# Mutating a nanobody against a bacterial amino acid-binding protein

The target was an amino acid-binding protein from Pseudomonadota, possibly a single domain of it: MSHTRNHTVLISIVSPDQVGLVAAVTGRLFDLGVNLADTSFAVLGKGCEFSCVAELPADISSRFLQSELQSLECLAHADCLVTDFRFPVDQDSSSDVTHIIEVGGGDQPGLIARLAEAFIDYDANVVRMHSTRRLGEDGKMTYHTTFAISVAPERAEACIAAINNTAGQLQLTCRDQKV

The starting binder was a 126-residue nanobody: QVQLQESGGGLVMTGGSLRLSCAVSGRTSSRFAVAWFRQAPGKEREFVSGMFWDSEYAYSADSVKDRFTISRDKTKNTVYLQMNSLKPEDTAVYYCAAPALPNGGPFYKPENLDYWGQGTQVTVSS

A model of the two together, with the target as the first chain:
Amino acid sequence: MSHTRNHTVLISIVSPDQVGLVAAVTGRLFDLGVNLADTSFAVLGKGCEFSCVAELPADISSRFLQSELQSLECLAHADCLVTDFRFPVDQDSSSDVTHIIEVGGGDQPGLIARLAEAFIDYDANVVRMHSTRRLGEDGKMTYHTTFAISVAPERAEACIAAINNTAGQLQLTCRDQKV
Amino acid sequence: QVQLQESGGGLVMTGGSLRLSCAVSGRTSSRFAVAWFRQAPGKEREFVSGMFWDSEYAYSADSVKDRFTISRDKTKNTVYLQMNSLKPEDTAVYYCAAPALPNGGPFYKPENLDYWGQGTQVTVSS
Repeated sequence: MSHTRNHTVLISIVSPDQVGLVAAVTGRLFDLGVNLADTSFAVLGKGCEFSCVAELPADISSRFLQSELQSLECLAHADCLVTDFRFPVDQDSSSDVTHIIEVGGGDQPGLIARLAEAFIDYDANVVRMHSTRRLGEDGKMTYHTTFAISVAPERAEACIAAINNTAGQLQLTCRDQKV
Repeated sequence: QVQLQESGGGLVMTGGSLRLSCAVSGRTSSRFAVAWFRQAPGKEREFVSGMFWDSEYAYSADSVKDRFTISRDKTKNTVYLQMNSLKPEDTAVYYCAAPALPNGGPFYKPENLDYWGQGTQVTVSS
């Protein structure tokens, strides 16, 4: 009987942004026999963040994987961390995205918080959120924020209406798309 | 086009040492792997040791990891397999192999390697 030590990890990488980083990282993982589950990547300022839940083959330790990732030239100035992932790997239906909400405009220190409170009123789960900031035509910073939400069908119309109303009160543009 | 050429095989006594070389040409990426496999008569090819060209870390099969060391010399475009404490069970044709591209899959599986050298015979006598 062979003893197997497959285990699930979270791979977290913070790096200067550069072309080809995702290809190099995911390619090295594939070449080591690492199975990728949920993965996310985003540019954040002049850096980026890559996060991945992964299943390691029995003969690859977290420490060894971290060292191999650090050998990649594109990660020479990155922070790489491989830690145990203690949660179930598979999502349930509360994470099935039903709507995409795009919100734009304004000076936004409270935008995300105010819209997030509106989602609570309808038991809408925010599955993913991404916000970027850019210089507007008036010289002020504006924000573009995307929410991927899961909301029950019987609450969806009211939820979307409430989100549009909240965005209007904040003088923001808002678009919704059923998935 | 990647080309691989092994050398350094031969006859050696039990407990002896050999160093195999694999000259690598035609590569298009520094992220590729090079791996050594061996095949004894009547057996399947088996993984021996491998490394990524851009890494200093080695992967070795359990049966050899305390005795064999893979390395590479970037200036000579050559990968080496230093084999120490050789046993009769190490007798085989040794191949170096490489994938065509990065992302070819786990390099310790022979089906994921596209280019193979001609092989070099290693014979370990009692």

Residues are numbered sequentially along each chain, without an antibody numbering scheme. Every structure here, and every gain or loss, was computed rather than measured.

The target site comprised a helical stretch from Ala23 to Leu32, another bearing Phe64, Ser67, Glu68 and Ser71, and nearby loop residues including Gly33, Pro57, Asp59, Ile60 and Leu72. The nanobody approached with Arg31 of CDR1, several CDR2 side chains, and a CDR3 segment whose backbone hydrogen-bonded to target Asp31.

## Variant 1: Y108R

Y108R underperformed the starting design in silico. Tyr108, in CDR3, had only grazed target Leu32, Gly33 and Pro57. With arginine there, the complex could not be modelled reliably, and such slight original contacts do not explain why.

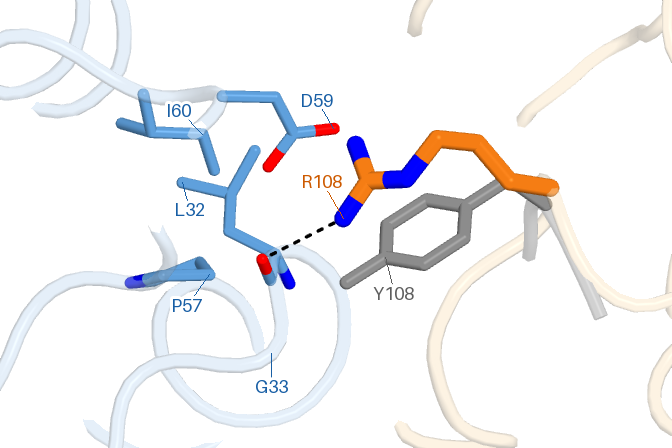
Y108R beside target Leu32, Gly33, Pro57 and Asp59, with the old side chain in gray, the new in orange and target residues in blue. Throughout, dashed lines are the polar contacts of just the one model drawn; the discussion ignores those that don't recur across predictions.

## Variant 2: F52R

Arginine at CDR2 position 52 underperformed by a wide margin, giving no dependable binding mode. Phe52 had lain against target Arg28, Asp31 and Leu32. A flexible, charged side chain is probably a poor substitute for a flat nonpolar ring here, particularly beside another arginine.

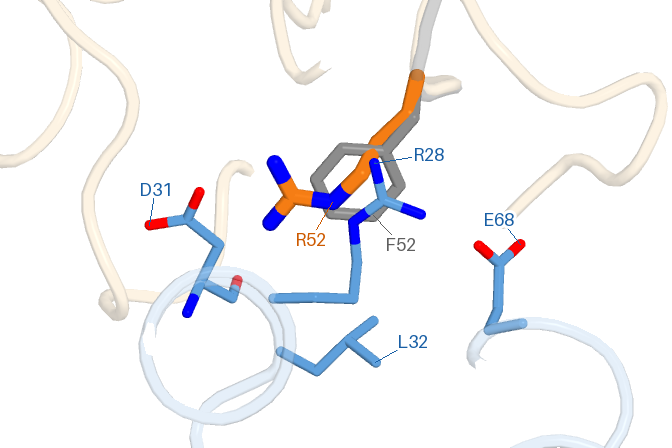
F52R laid onto the earlier design's pose, near target Arg28, Asp31 and Leu32.

## Variant 3: R31N/G105K/P106Y

This combination greatly underperformed the start, and its placement was uncertain. Binder Arg31 had rested on target Ala24 and Leu72, Gly105 had made a backbone hydrogen bond to target Asp31, and Pro106 had touched target Gly33. Glycine and proline both shape loops, so replacing them may have distorted CDR3, although no single mutation can be blamed.

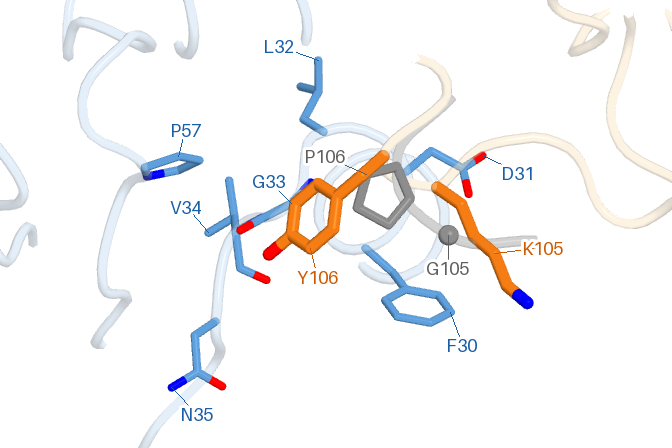
G105K and P106Y superimposed on the earlier pose, by target Asp31, Leu32 and Gly33.

## Variant 4: F107T

F107T also underperformed heavily in silico, with no trustworthy complex. The backbone of Phe107 had hydrogen-bonded to that of target Asp31. Threonine has the same backbone groups, so the loss suggests that the ring helped hold CDR3 in position.

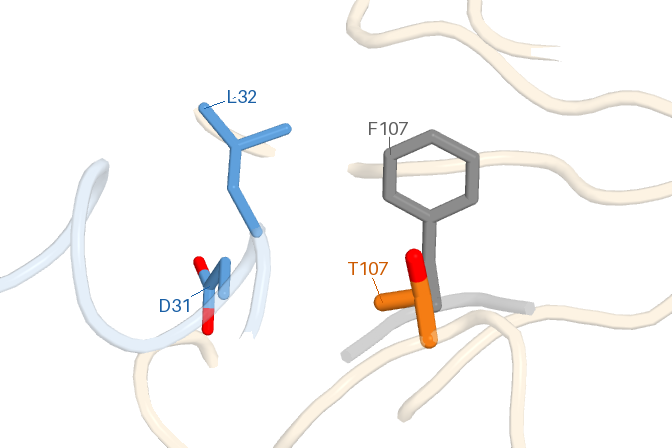
F107T near target Asp31 and Leu32.

## Variant 5: P99K/A100G/G104R

These CDR3 mutations together underperformed severely and left the docking unresolved. Binder Pro99 and Ala100 had made no consistent target contact, while the Gly104 backbone had bonded to target Asp31. Losing a proline and gaining a glycine might loosen the loop, but the individual effects were not separated.

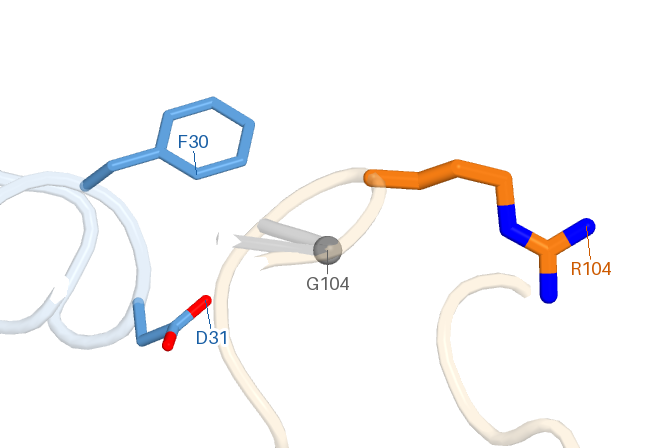
G104R alongside target Phe30 and Asp31.

## Variant 6: S55I/Y57L/G105R

The starting design far outperformed this variant, which had no credible placement. In the binder, Ser55 had hydrogen-bonded to target Glu68, Tyr57 had covered target Phe64, Ser67 and Glu68, and Gly105 had bonded to target Asp31. Isoleucine lacks serine's hydroxyl, and arginine restricts a backbone more than glycine does; either could have contributed.

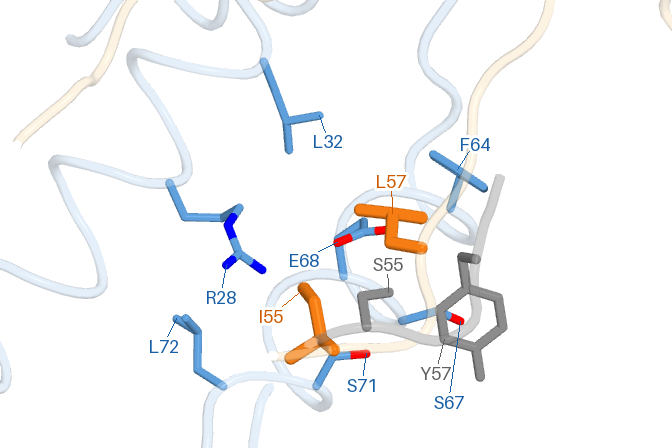
S55I and Y57L laid onto the earlier pose, facing target Phe64, Ser67 and Glu68.

## Variant 7: R31I/D54T/F107H

A large computed underperformance followed, again without a reliable complex. The mutations altered binder Arg31, which had met target Ala24 and Leu72, and Phe107, whose backbone had bonded to target Asp31. They also removed the charge behind the salt bridge from binder Asp54 to target Arg28, a plausible but unisolated cause.

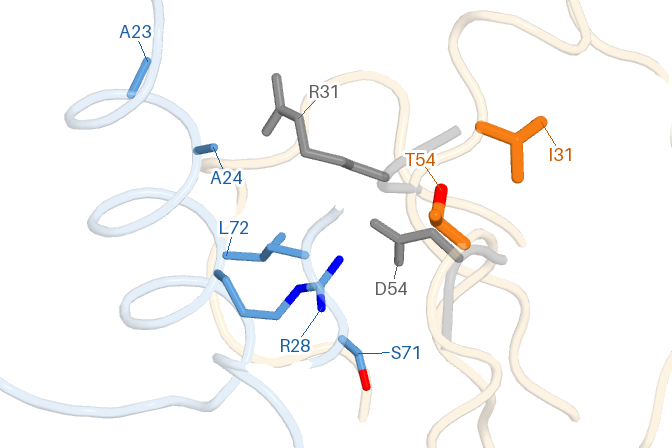
R31I and D54T overlaid on the earlier pose, near target Ala24, Arg28 and Leu72.

## Variant 8: Y57L

On its own, Y57L outperformed the start in silico and became the best design so far. Leucine kept tyrosine's contacts with target Phe64, Ser67 and Glu68, so a smaller aliphatic side chain apparently sufficed on this helix face. Neighboring binder Tyr59 left target Leu32 and gained a hydrogen bond to target Asp59, which may account for some of the benefit. Y57L was therefore unlikely to have caused the loss in variant 6 by itself.

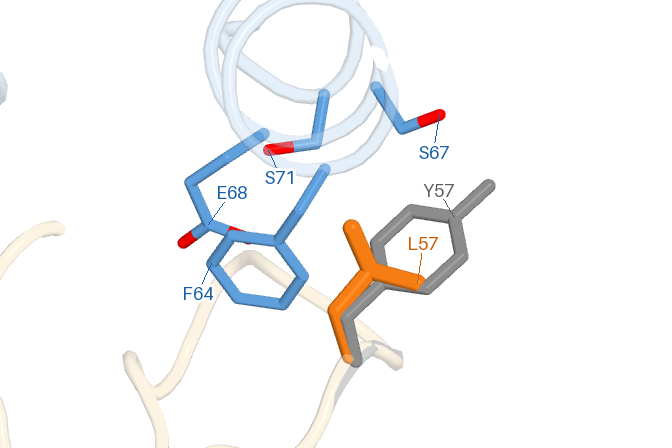
Y57L against target Phe64, Ser67 and Glu68.

## Variant 9: F107V

Added to the Y57L design, F107V underperformed it sharply. No convincing complex remained in which to find the Phe107 backbone bond to target Asp31. Valine resembles threonine in shape but is nonpolar, so hydrophobicity alone seemed unable to replace the ring.

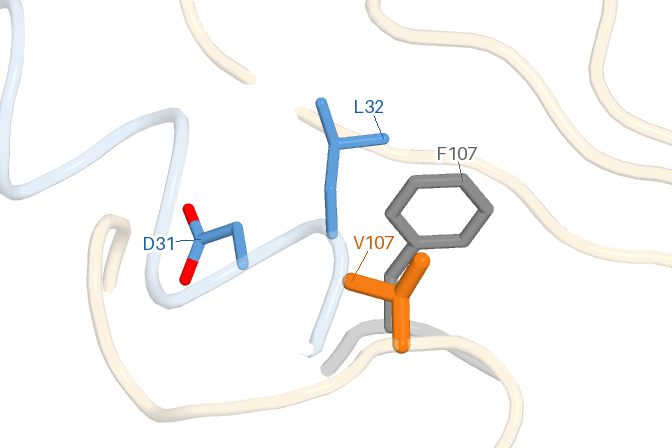
F107V next to target Asp31 and Leu32.

## Variant 10: Y59I

Y59I underperformed the best design so far. Tyr59, in CDR2, had lain against target Asp59, Ile60 and Phe64 and hydrogen-bonded to the aspartate. Shorter and lacking a hydroxyl, isoleucine reached only Phe64, while binder Phe52 lost a contact with target Glu68. The reduced coverage probably explains the decline.

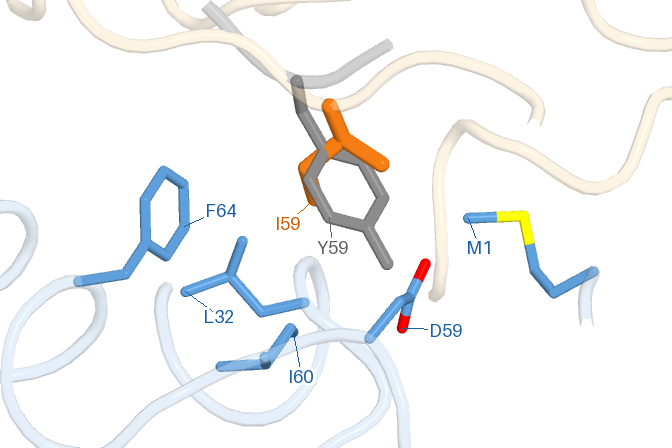
Y59I near target Asp59, Ile60 and Phe64.

## Variant 11: Y108R

Retested with Leu57 present, Y108R underperformed the best design so far by a large margin. Where tyrosine had brushed target Leu32, Gly33 and Pro57, arginine formed a salt bridge with target Asp59. However, binder Tyr59 lost its hydrogen bond to that aspartate and returned to target Leu32. Binder Arg31 also left target Ala24, and Phe107 lost its backbone bond to target Asp31. Arg108 and Tyr59 may have competed for the same carboxylate.

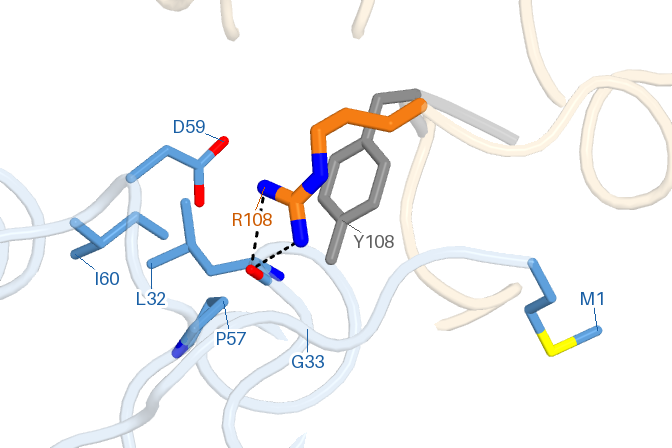
Y108R with target Leu32, Pro57 and Asp59.

## Variant 12: D54N/P102Q/Y108E

This variant greatly underperformed in silico and could not be placed with confidence. Binder Pro102 had only skimmed target Asp31, and Tyr108 had made similarly light contacts. D54N neutralized the partner of target Arg28, while Y108E put a negative charge where arginine had reached target Asp59. Both look electrostatically unfavorable, though neither was tested alone.

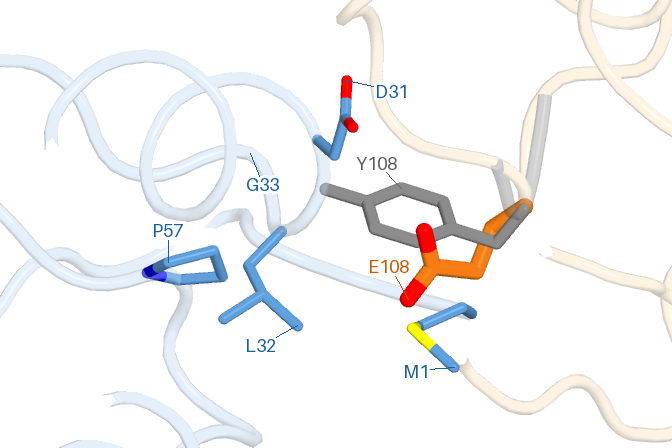
Y108E laid onto the earlier pose, near target Leu32, Gly33 and Pro57.

## Variant 13: Y59I/G104R/Y108R

Together, these mutations outperformed the Y57L design and were carried forward in the new best design so far. Ile59 touched only target Phe64, giving up tyrosine's contacts with target Asp59 and Ile60. Arg108 replaced glancing contacts with a salt bridge to that aspartate and a hydrogen bond to the backbone of target Leu32. Arg104 retained glycine's backbone bond to target Asp31. The gain came although binder Phe52 lost touch with target Glu68 and Phe107 lost its backbone bond.

Y59I and Y108R had each underperformed alone. One interpretation is that removing Tyr59 freed the carboxylate for Arg108, which in turn compensated for the missing tyrosine. G104R may also have contributed, so the credit belongs to the set.

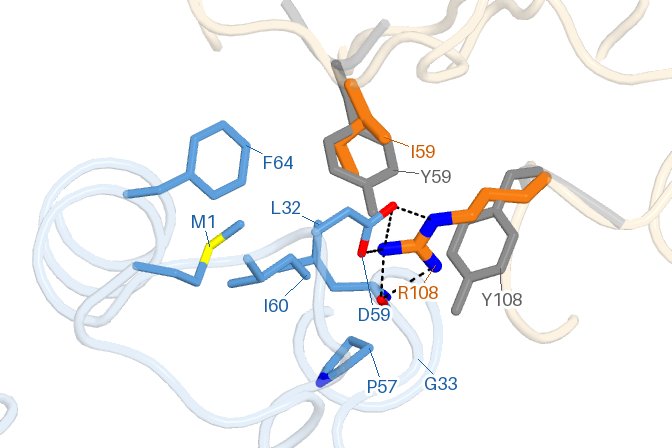
Y59I and Y108R near target Leu32, Asp59, Ile60 and Phe64.

## Variant 14: F52Q

Glutamine at position 52 underperformed the new best design so far by a wide margin, with no well-defined complex. Like arginine earlier, it replaced the ring lying on target Arg28, Asp31 and Leu32 with a flexible polar chain. Because glutamine is neutral, charge repulsion could not explain both results; lost ring packing could.

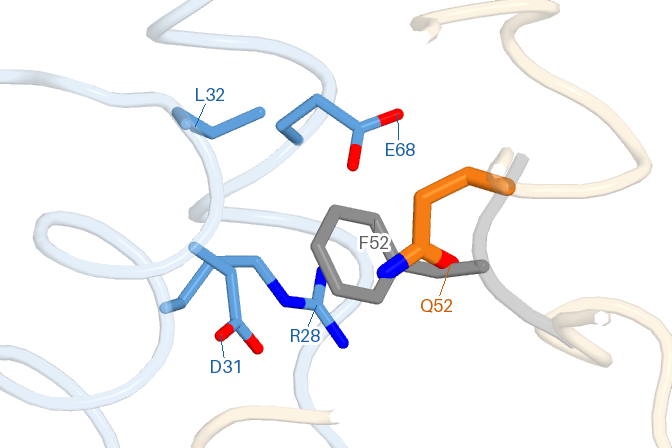
F52Q beside target Arg28, Asp31 and Leu32.

## Variant 15: F52Y/R104N/G105L

This combination underperformed drastically in silico, and its binding mode was uncertain. It added a hydroxyl to the ring facing target Arg28, Asp31 and Leu32, and changed binder Arg104 and Gly105, whose backbones had bonded to target Asp31. Every variant replacing Gly105 fared poorly, but each carried other mutations, so tolerance for Tyr52 remained unknown.

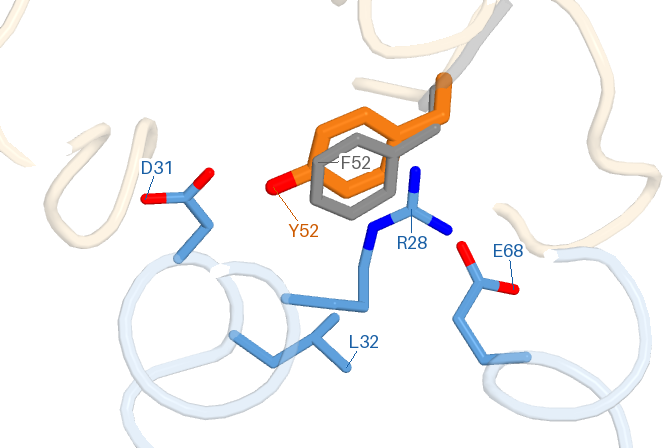
F52Y superimposed on the earlier pose, by target Arg28, Asp31 and Leu32.

## Variant 16: F107Y

F107Y outperformed the best design so far and was retained. Phe107 had by then made only marginal contact with target Asp31, whereas Tyr107 restored the backbone-to-backbone hydrogen bond. In addition, binder Phe52 regained target Glu68, Ile59 reached target Ile60, and Arg108 lay against target Asp59. Unlike threonine or valine, tyrosine preserves the six-membered ring, and it may have seated the loop better. The contacts showed no direct role for its hydroxyl.

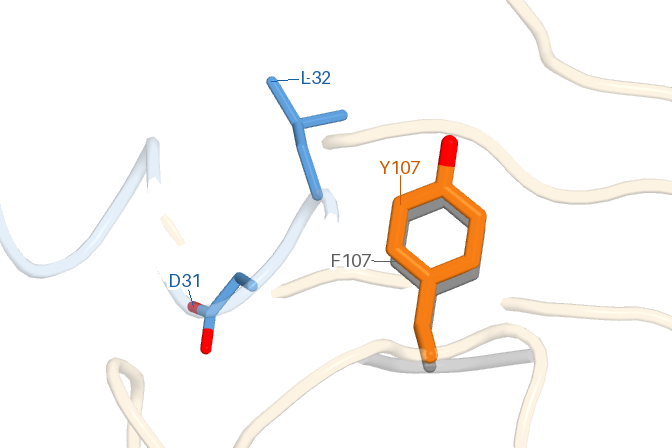
F107Y near target Asp31 and Leu32.

## The final design: Y57L/Y59I/G104R/F107Y/Y108R

Variant 16 was the best overall and far outperformed the start in silico, although its interface was predicted with only moderate confidence.

Its sequence was: QVQLQESGGGLVMTGGSLRLSCAVSGRTSSRFAVAWFRQAPGKEREFVSGMFWDSELAISADSVKDRFTISRDKTKNTVYLQMNSLKPEDTAVYYCAAPALPNRGPYRKPENLDYWGQGTQVTVSS

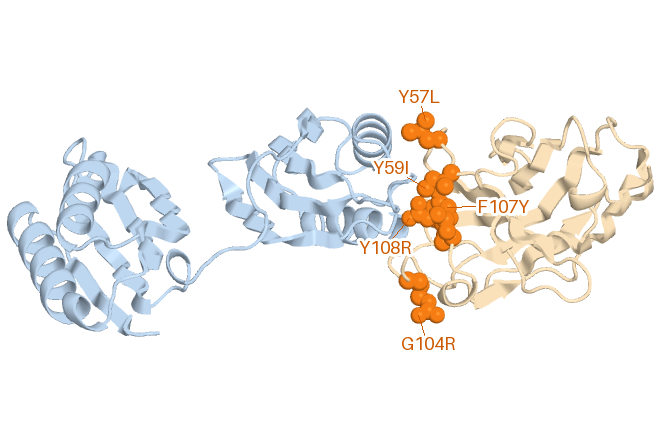
The final complex, with the target in pale blue, the binder in pale orange and side chains differing from the start as orange spheres.

## What the target wants from a binder

The predictions favor a CDR3 that presents its backbone to target Asp31 through Asn103, Arg104, Gly105 and Tyr107, with Pro106 against target Gly33. Position 107 appears to need a large aromatic side chain, preferably tyrosine. Arginine at 108 suits target Asp59, but was favored only alongside Ile59 and Arg104.

In CDR2, the models favor Phe52 over target Arg28, Asp31 and Leu32, and aliphatic residues at 57 and 59 against target Phe64. They also retain an acidic residue at 54 for target Arg28, a hydroxyl at 55 for target Glu68, and CDR1 Arg31 against target Leu72, although these positions, like 105 and 106, were changed only in combinations.

The predictions argue against flexible polar residues at 52, small branched residues at 107, and introducing Ile59 or Arg108 alone. More tentatively, they discourage replacing Gly105 or neutralizing Asp54.